Nanobody design against a Paraburkholderia TonB family protein

The target is a TonB family protein, or possibly one domain of it, from an unclassified Paraburkholderia. Its site spans two helical segments and their neighboring loops. All structures and binding effects described here are computed, and none has been tested by experiment.

Target sequence: MNPSFDAALRAAVQSALRYPESARMAGVSGRTRVAFTYRDGAVSDVRVVVSSGVGQLDRAALAAVHDAAYPKPAPELAGKTLSKQLWVTFALDDAQ

Starting nanobody: EVQLVESGGGLVQAGGSLRLSCVASGITAFSEWIAWYRQPPGNERDWVATINRRGTYYADSVKGRFTVSRDNAKNTLYLQMNSLEPEDTATYYCWDRSNKIWGQGTLVTVSS

A model of the two together, with the target as the first chain:
């Protein structure tokens, strides 16, 4: 595990994450676990492995993984196929 | 205890109309933030409509056909559904943000 690289992947997904406005306003939260394949800055085989129970959240999580701007791999990872999973979390502000 | 009870579901032909009700009990004031969700057979719950202090909001698939409203004196939320289509077939739930509870659901079946 490369903590710096994994953190960069999570940051990229988080930057692309869009909380569905209808869910946010309704106070609906949760988390979706997404699996994908990473190779040379691109992802493939993006799928939900643990549903949030709310379709709009799951679709937003998949979109974030698809839309993220991933970093290029470190030289030792160039050309390699990596299997990744991460939680995409939809959390509400306490002030809401 | 707070409970939400939906009613008004049933079988209706395409093009028809139905009015769903969601009655809240166990609270002195109805929540300001209430939404309708629906769960089609074999799928997850998905958003339909919300009523809050700012107004009413609808999913694109139901805009112009569905209207959400409330009667504070009866502690009741309504969903008027017009021009129903087979894809509207689902169990409809109300959701109260303040209490973070779902109702039991009412089944709507739209036949072609």

On the target, Ser22, Ala23, Met25 and Ala26 form a mostly nonpolar helical patch, followed by a loop with Gly27 and Val28. Another loop, carrying Ser51, Gly53 and Val54, leads into a helix with Gly55, Gln56, Asp58 and Arg59.

The starting binder relies largely on its framework. Its Arg45 makes a backbone-to-backbone hydrogen bond with target Gly55, its Asp46 forms a salt bridge with target Arg59, and its Trp47 rests on target Ser22. In CDR2, Tyr57 lies against target Met25. Numbering is sequential along each chain and follows no antibody scheme. Each step alters the parent sequence, meaning the best binder so far, and is compared with it.

Step 1. Y57H+R97V ranks lower than the parent sequence. Binder Tyr57 contacts target Met25, while Arg97 in CDR3 only grazes target Gly27 and Gln96. With a smaller ring at one position and no positive charge at the other, the binder has no reliable modeled placement, and the substitutions cannot be judged separately.

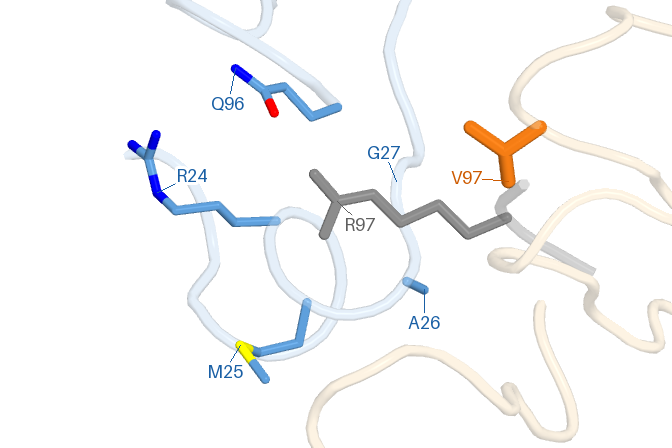
R97V is shown near target Met25, Ala26, Gly27 and Gln96, with the old side chain gray, the new one orange and target residues blue. In every panel, a dashed line is a polar contact in that particular model; some don't hold up in repeat predictions, and the text doesn't count them.

Step 2. The predicted effect of A35V, in CDR1, is negative. Binder Ala35 has no consistent target contact, and the valine variant cannot be placed with confidence. A branched side chain may crowd its neighbors, but the contacts offer no explanation.

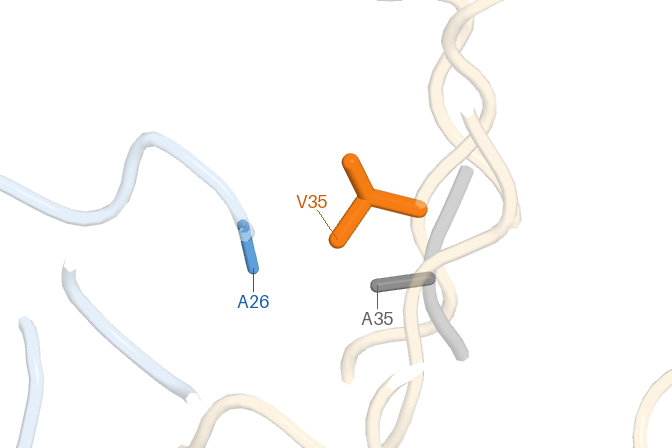
A35V is shown beside target Ala26.

Step 3. Y57K leaves the ranking essentially unchanged. The lysine gives up the tyrosine's contact with target Met25 and finds no steady replacement, which suggests that this contact contributes little in the starting binder.

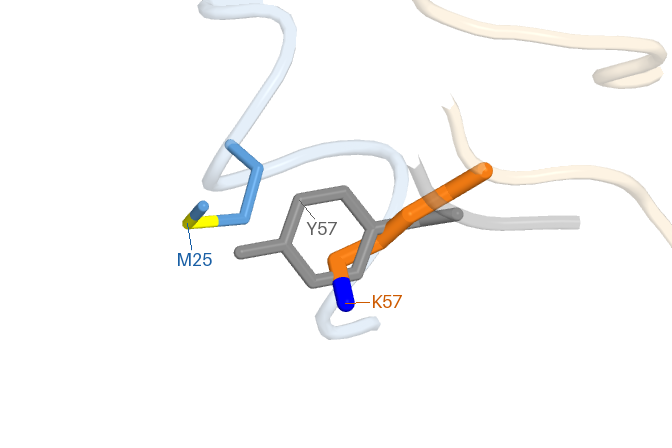
Y57K is shown beside target Met25.

Step 4. W33T+Y57F brings a large predicted gain and becomes the parent sequence. Neither tryptophan nor threonine at CDR1 position 33 touches the target consistently, while Phe57 reaches target Ala26 as well as Met25. The backbone of binder Trp47 gains a hydrogen bond to target Gln56, and binder Asn52 gains one to the backbone of target Met25, although binder Glu44 now sits near the like-charged target Asp58. Less bulk at 33 and a nonpolar ring at 57 may help the binder settle against the helix, but neither substitution can take the credit alone.

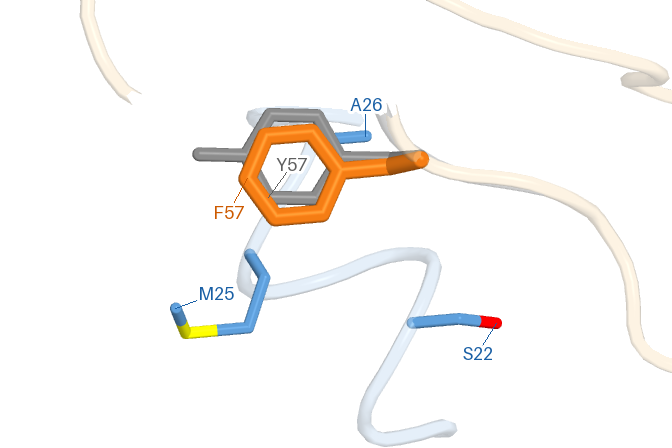
Y57F is shown near target Ser22, Met25 and Ala26, with the old binder laid onto the new pose.

Step 5. R54I, in CDR2, gives a predicted loss. Binder Arg54 donates a hydrogen bond to the backbone of target Met25, whereas isoleucine makes no lasting contact. The exposed carbonyls at the end of a helix suit a long, positively charged donor, which probably accounts for the difference.

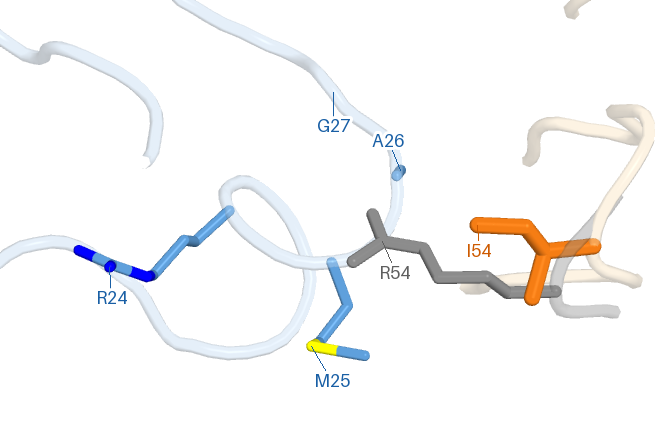
R54I is shown with target Arg24, Met25, Ala26 and Gly27.

Step 6. F57M ranks higher and is carried forward. The flexible methionine keeps the contact with target Met25 but not Ala26, and the pose shifts. Binder Tyr37 now touches target Val28 and hydrogen bonds to target Gln56. Binder Glu44 moves from target Gly55 to Ser51, losing a salt bridge with Arg59 but escaping Asp58. The benefit may come from this rearrangement more than from the methionine's own contact.

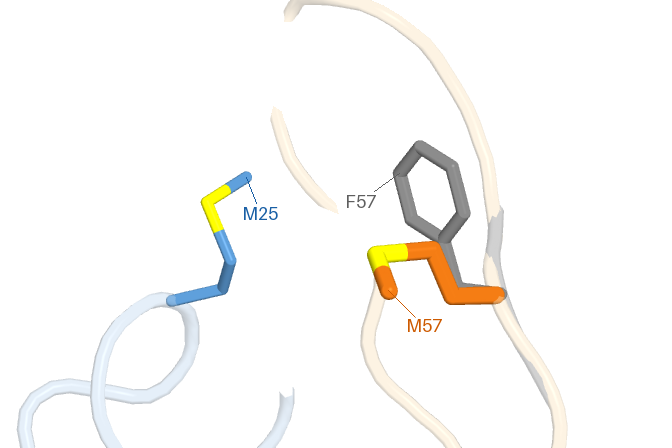
F57M is shown beside target Met25, with the old binder laid onto the new pose.

Step 7. For T33W+T50I, the predicted effect is negative. In the parent sequence, Thr33 now rests on target Ala26, which Thr50 in CDR2 just brushes. Trp33 meets target Met25 instead, and Ile50 lies against target Ser22 and Ala26. Binder Trp47 and Met57 add contacts, but binder Arg45 loses its backbone hydrogen bond with target Gly53, and the salt bridge from binder Arg97 to target Asp94 disappears. The combined bulk may displace these polar pairs.

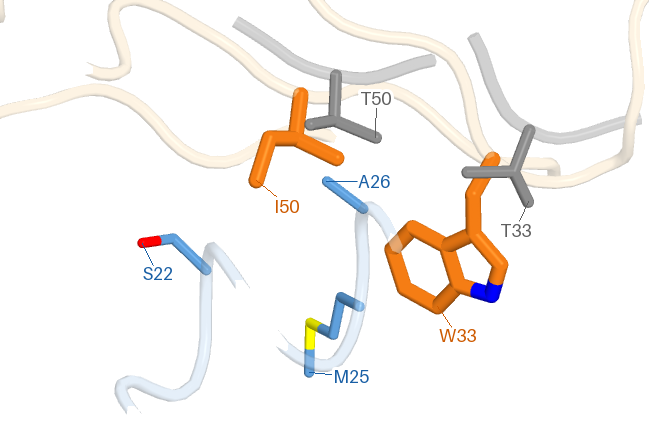
T33W+T50I is shown with target Ser22, Met25 and Ala26.

Step 8. T33S produces a predicted loss. Serine trades the threonine's packing against target Ala26 for a hydrogen bond to the backbone of target Met25, and binder Arg97 again parts from target Asp94. Threonine's extra methyl group seems to be worth more here than the new bond.

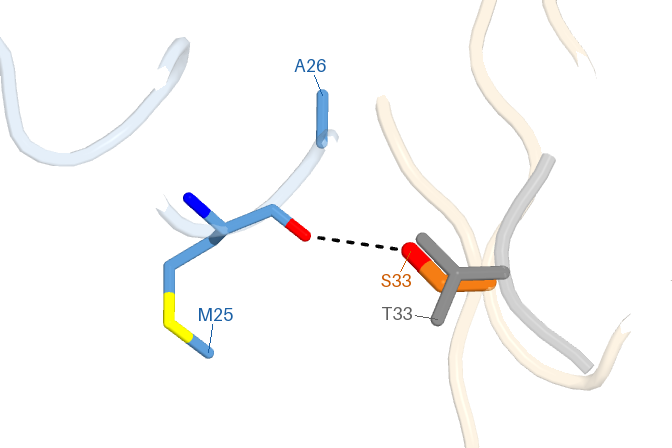
T33S is shown with target Met25 and Ala26.

Step 9. T33R+N52D ranks far lower. Binder Arg33 leaves target Ala26 to lie along Met25 and hydrogen bond to its backbone. In CDR2, Asp52 loses the asparagine's faint contact with target Met25, and the salt bridge to target Asp94 also goes. Arginine may be too large, or aspartate poorly suited to nearby backbone carbonyls; this step cannot tell which.

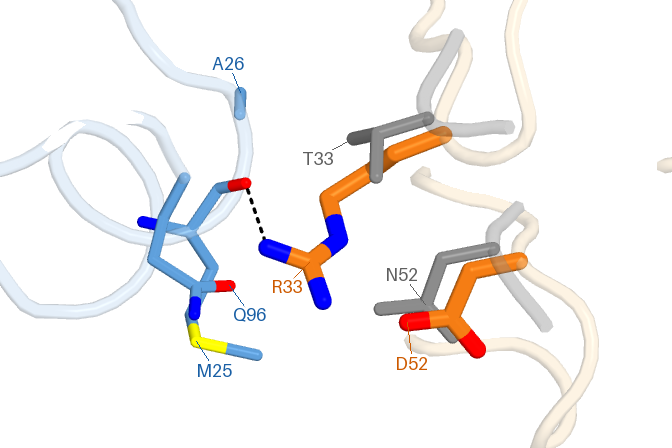
T33R+N52D is shown with target Met25, Ala26 and Gln96.

Step 10. A predicted loss follows from T33A+R97S. Binder Ala33 still touches target Ala26. Ser97, however, only skims target Ala26 and Gly27, where arginine lay against both and paired with target Asp94. Binder Trp102 also loses target Val28. The contacts point toward the shortened residue 97, though both substitutions may contribute.

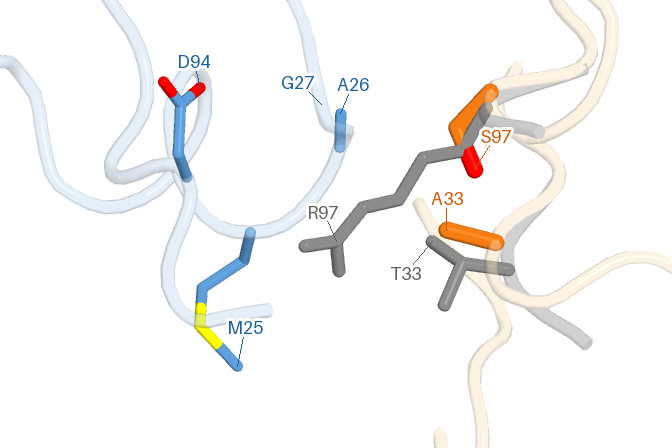
T33A+R97S is shown with target Met25, Ala26, Gly27 and Asp94.

Step 11. T50N+R97F has a strongly negative predicted effect. Binder Asn50 replaces a light touch on target Ala26 with a hydrogen bond to the backbone of target Ser22. Phe97 covers target Ala26, Gly27 and Leu92 but cannot pair with Asp94. Binder Thr33, Trp47 and Met57 gain contacts, while Arg45 loses its backbone bond to target Gly53 and Trp102 leaves target Val28. The new contacts apparently fail to repay those given up.

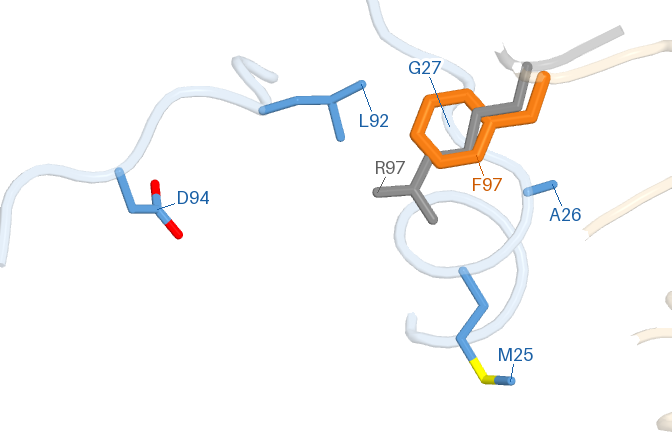
R97F is shown with target Met25, Ala26, Gly27, Leu92 and Asp94.

Step 12. T50Y is about neutral in the predictions, so Thr50 stays. The ring reaches target Ser22 and Met25, while binder Met57 loses target Met25 and binder Arg97 loses target Asp94. Gains and losses may cancel. Position 50 can evidently hold a large residue, and losing that salt bridge does not always lower the ranking.

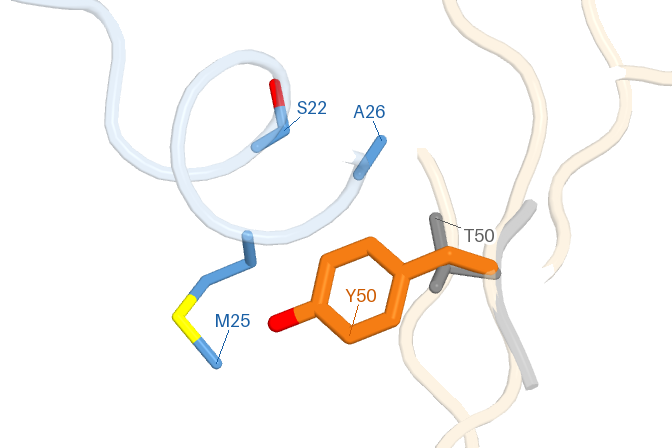
T50Y is shown with target Ser22, Met25 and Ala26.

Step 13. With R97N, the design ranks lower. Asparagine keeps the contact with target Ala26 but reaches neither Gly27 nor Asp94. Binder Lys100 gains a hydrogen bond to the backbone of target Gly27, seemingly too little to replace arginine's length and charge.

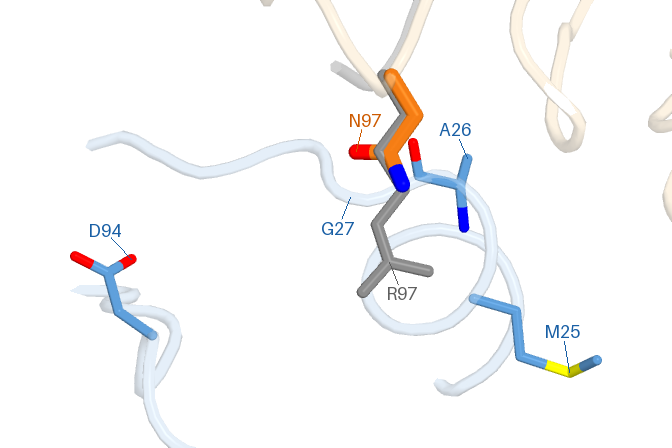
R97N is shown with target Met25, Ala26, Gly27 and Asp94.

Step 14. T33V+W95R causes a large predicted loss. Binder Trp95, in CDR3, spreads across target Ala26, Gly27 and Val28 and hydrogen bonds to the Ala26 backbone, while Thr33 also touches target Ala26. The variant has no dependable modeled pose. Replacing a broad ring with a charged chain is the more drastic change and the likelier cause, but it is not tested alone.

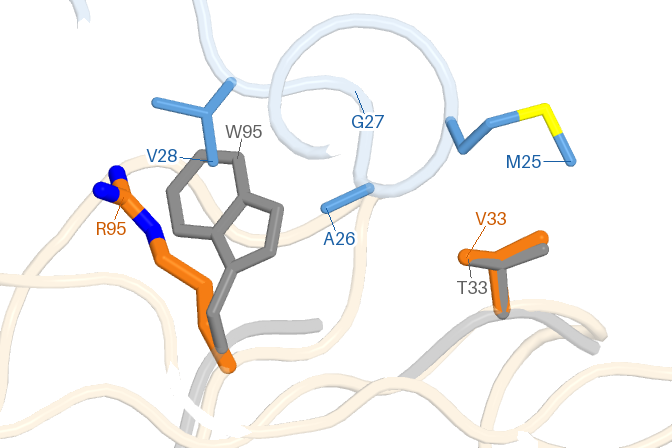
T33V+W95R is shown near target Met25, Ala26, Gly27 and Val28, with the variant laid onto the earlier design's pose.

Step 15. The predicted effect of A35D+M57F is positive, and this becomes the parent sequence. Binder Asp35 loses alanine's marginal contact with target Ala26, while Phe57 covers both target Met25 and Ala26. The pose shifts: binder Asp46 meets target Gln56 and Trp47 meets target Ala23, while Tyr37 leaves target Val28 and Gln56. Binder Glu44 moves off target Ser51 and back near Asp58. Only Asp35 separates this sequence from that of step 4, which it outranks, so aspartate appears helpful alongside Phe57. With no steady target contact, it presumably acts indirectly.

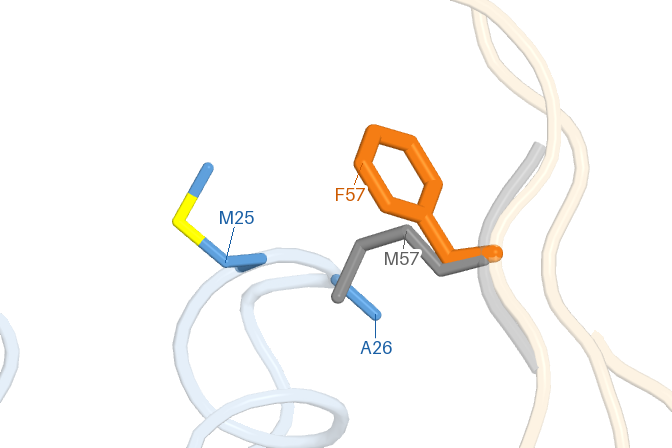
M57F is shown near target Met25 and Ala26, with the old binder laid onto the new pose.

Step 16. F57Y makes little predicted difference, and Phe57 is kept. Both rings lie against target Met25 and Ala26, so the added hydroxyl seems tolerated but unneeded. This hints that W33T matters in step 4, although the background differs.

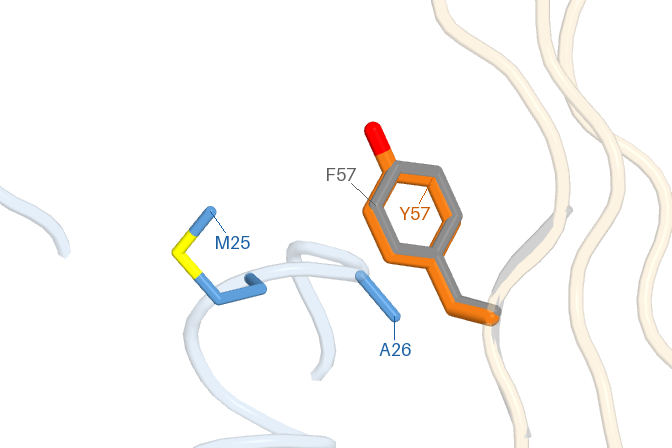
F57Y is shown with target Met25 and Ala26.

Step 17. R97K results in a predicted loss. In the current pose, binder Arg97 hydrogen bonds to the backbones of both target Ala26 and Gly27, whereas lysine reaches only Gly27. The charge is unchanged, so arginine's broad guanidinium group, with its several donors, probably makes the difference.

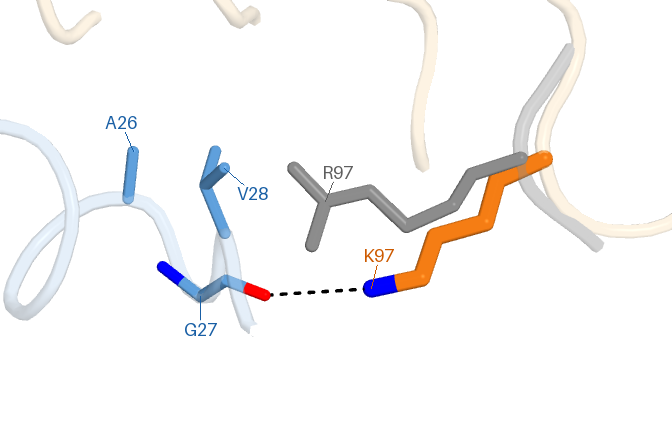
R97K is shown with target Ala26, Gly27 and Val28.

Step 18. T50N+F57Y ranks much lower. Binder Tyr57 preserves the ring's contacts, while Asn50 swaps packing against target Ala26 for a hydrogen bond to its backbone. Binder Trp47 gains contacts with target Gly53 and Val54, and Asn52 bonds to the target Met25 backbone. Binder Arg45 loses its bond to target Gly55, Asp46 leaves target Gln56, and Glu44 moves away from target Asp58. Since F57Y alone is neutral, Asn50 is the likely cause, perhaps by pulling the framework out of position.

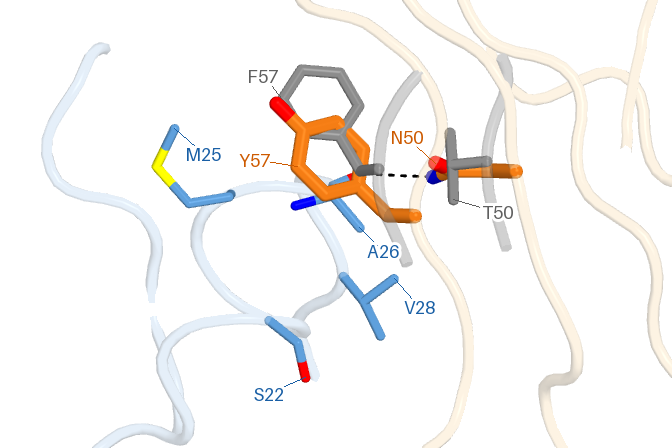
T50N+F57Y is shown with target Ser22, Met25, Ala26 and Val28.

The best design is that of step 15, which carries W33T+A35D+Y57F relative to the start. It ranks far higher than the starting binder, and its interface is predicted with confidence.

Final nanobody: EVQLVESGGGLVQAGGSLRLSCVASGITAFSETIDWYRQPPGNERDWVATINRRGTFYADSVKGRFTVSRDNAKNTLYLQMNSLEPEDTATYYCWDRSNKIWGQGTLVTVSS

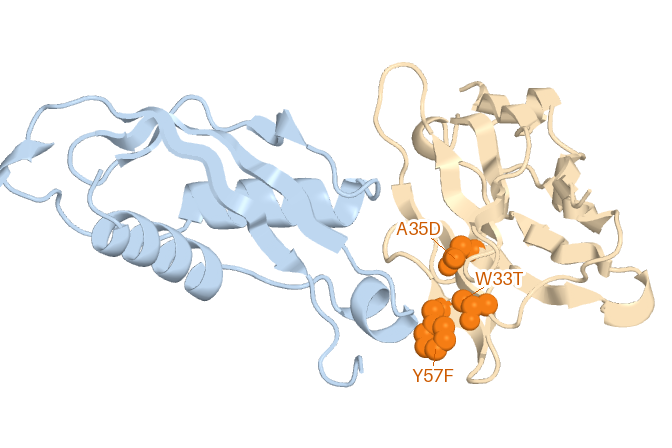
The final complex is shown with the target pale blue, the binder pale orange and the side chains that differ from the start as orange spheres.

Against this target, the predictions favor a binder that covers the nonpolar helical patch and donates hydrogen bonds to the backbone at its end. Binder Trp47 spans target Ser22, Ala23, Ala26 and Val28, with Thr50 on Ala26 and an aromatic residue at 57 over Met25 and Ala26. Arginines at binder positions 54 and 97 supply the donors, the first to target Met25 and the second to Ala26 and Gly27.

The framework, never substituted here, holds the rest of the site. Binder Tyr37 touches target Val54, the backbones of binder Arg45 and Trp47 bond to target Gly55 and Gln56, and binder Glu44 and Asp46 pair with target Arg59, despite Glu44's proximity to target Asp58.

The predictions also favor Thr33, Asp35 alongside Phe57, and, less certainly, keeping Trp95. They disfavor replacing either arginine, serine at 33, valine at 35 and asparagine at 50. Above all, they suggest avoiding a new local contact that comes at the cost of the framework's backbone hydrogen bonds.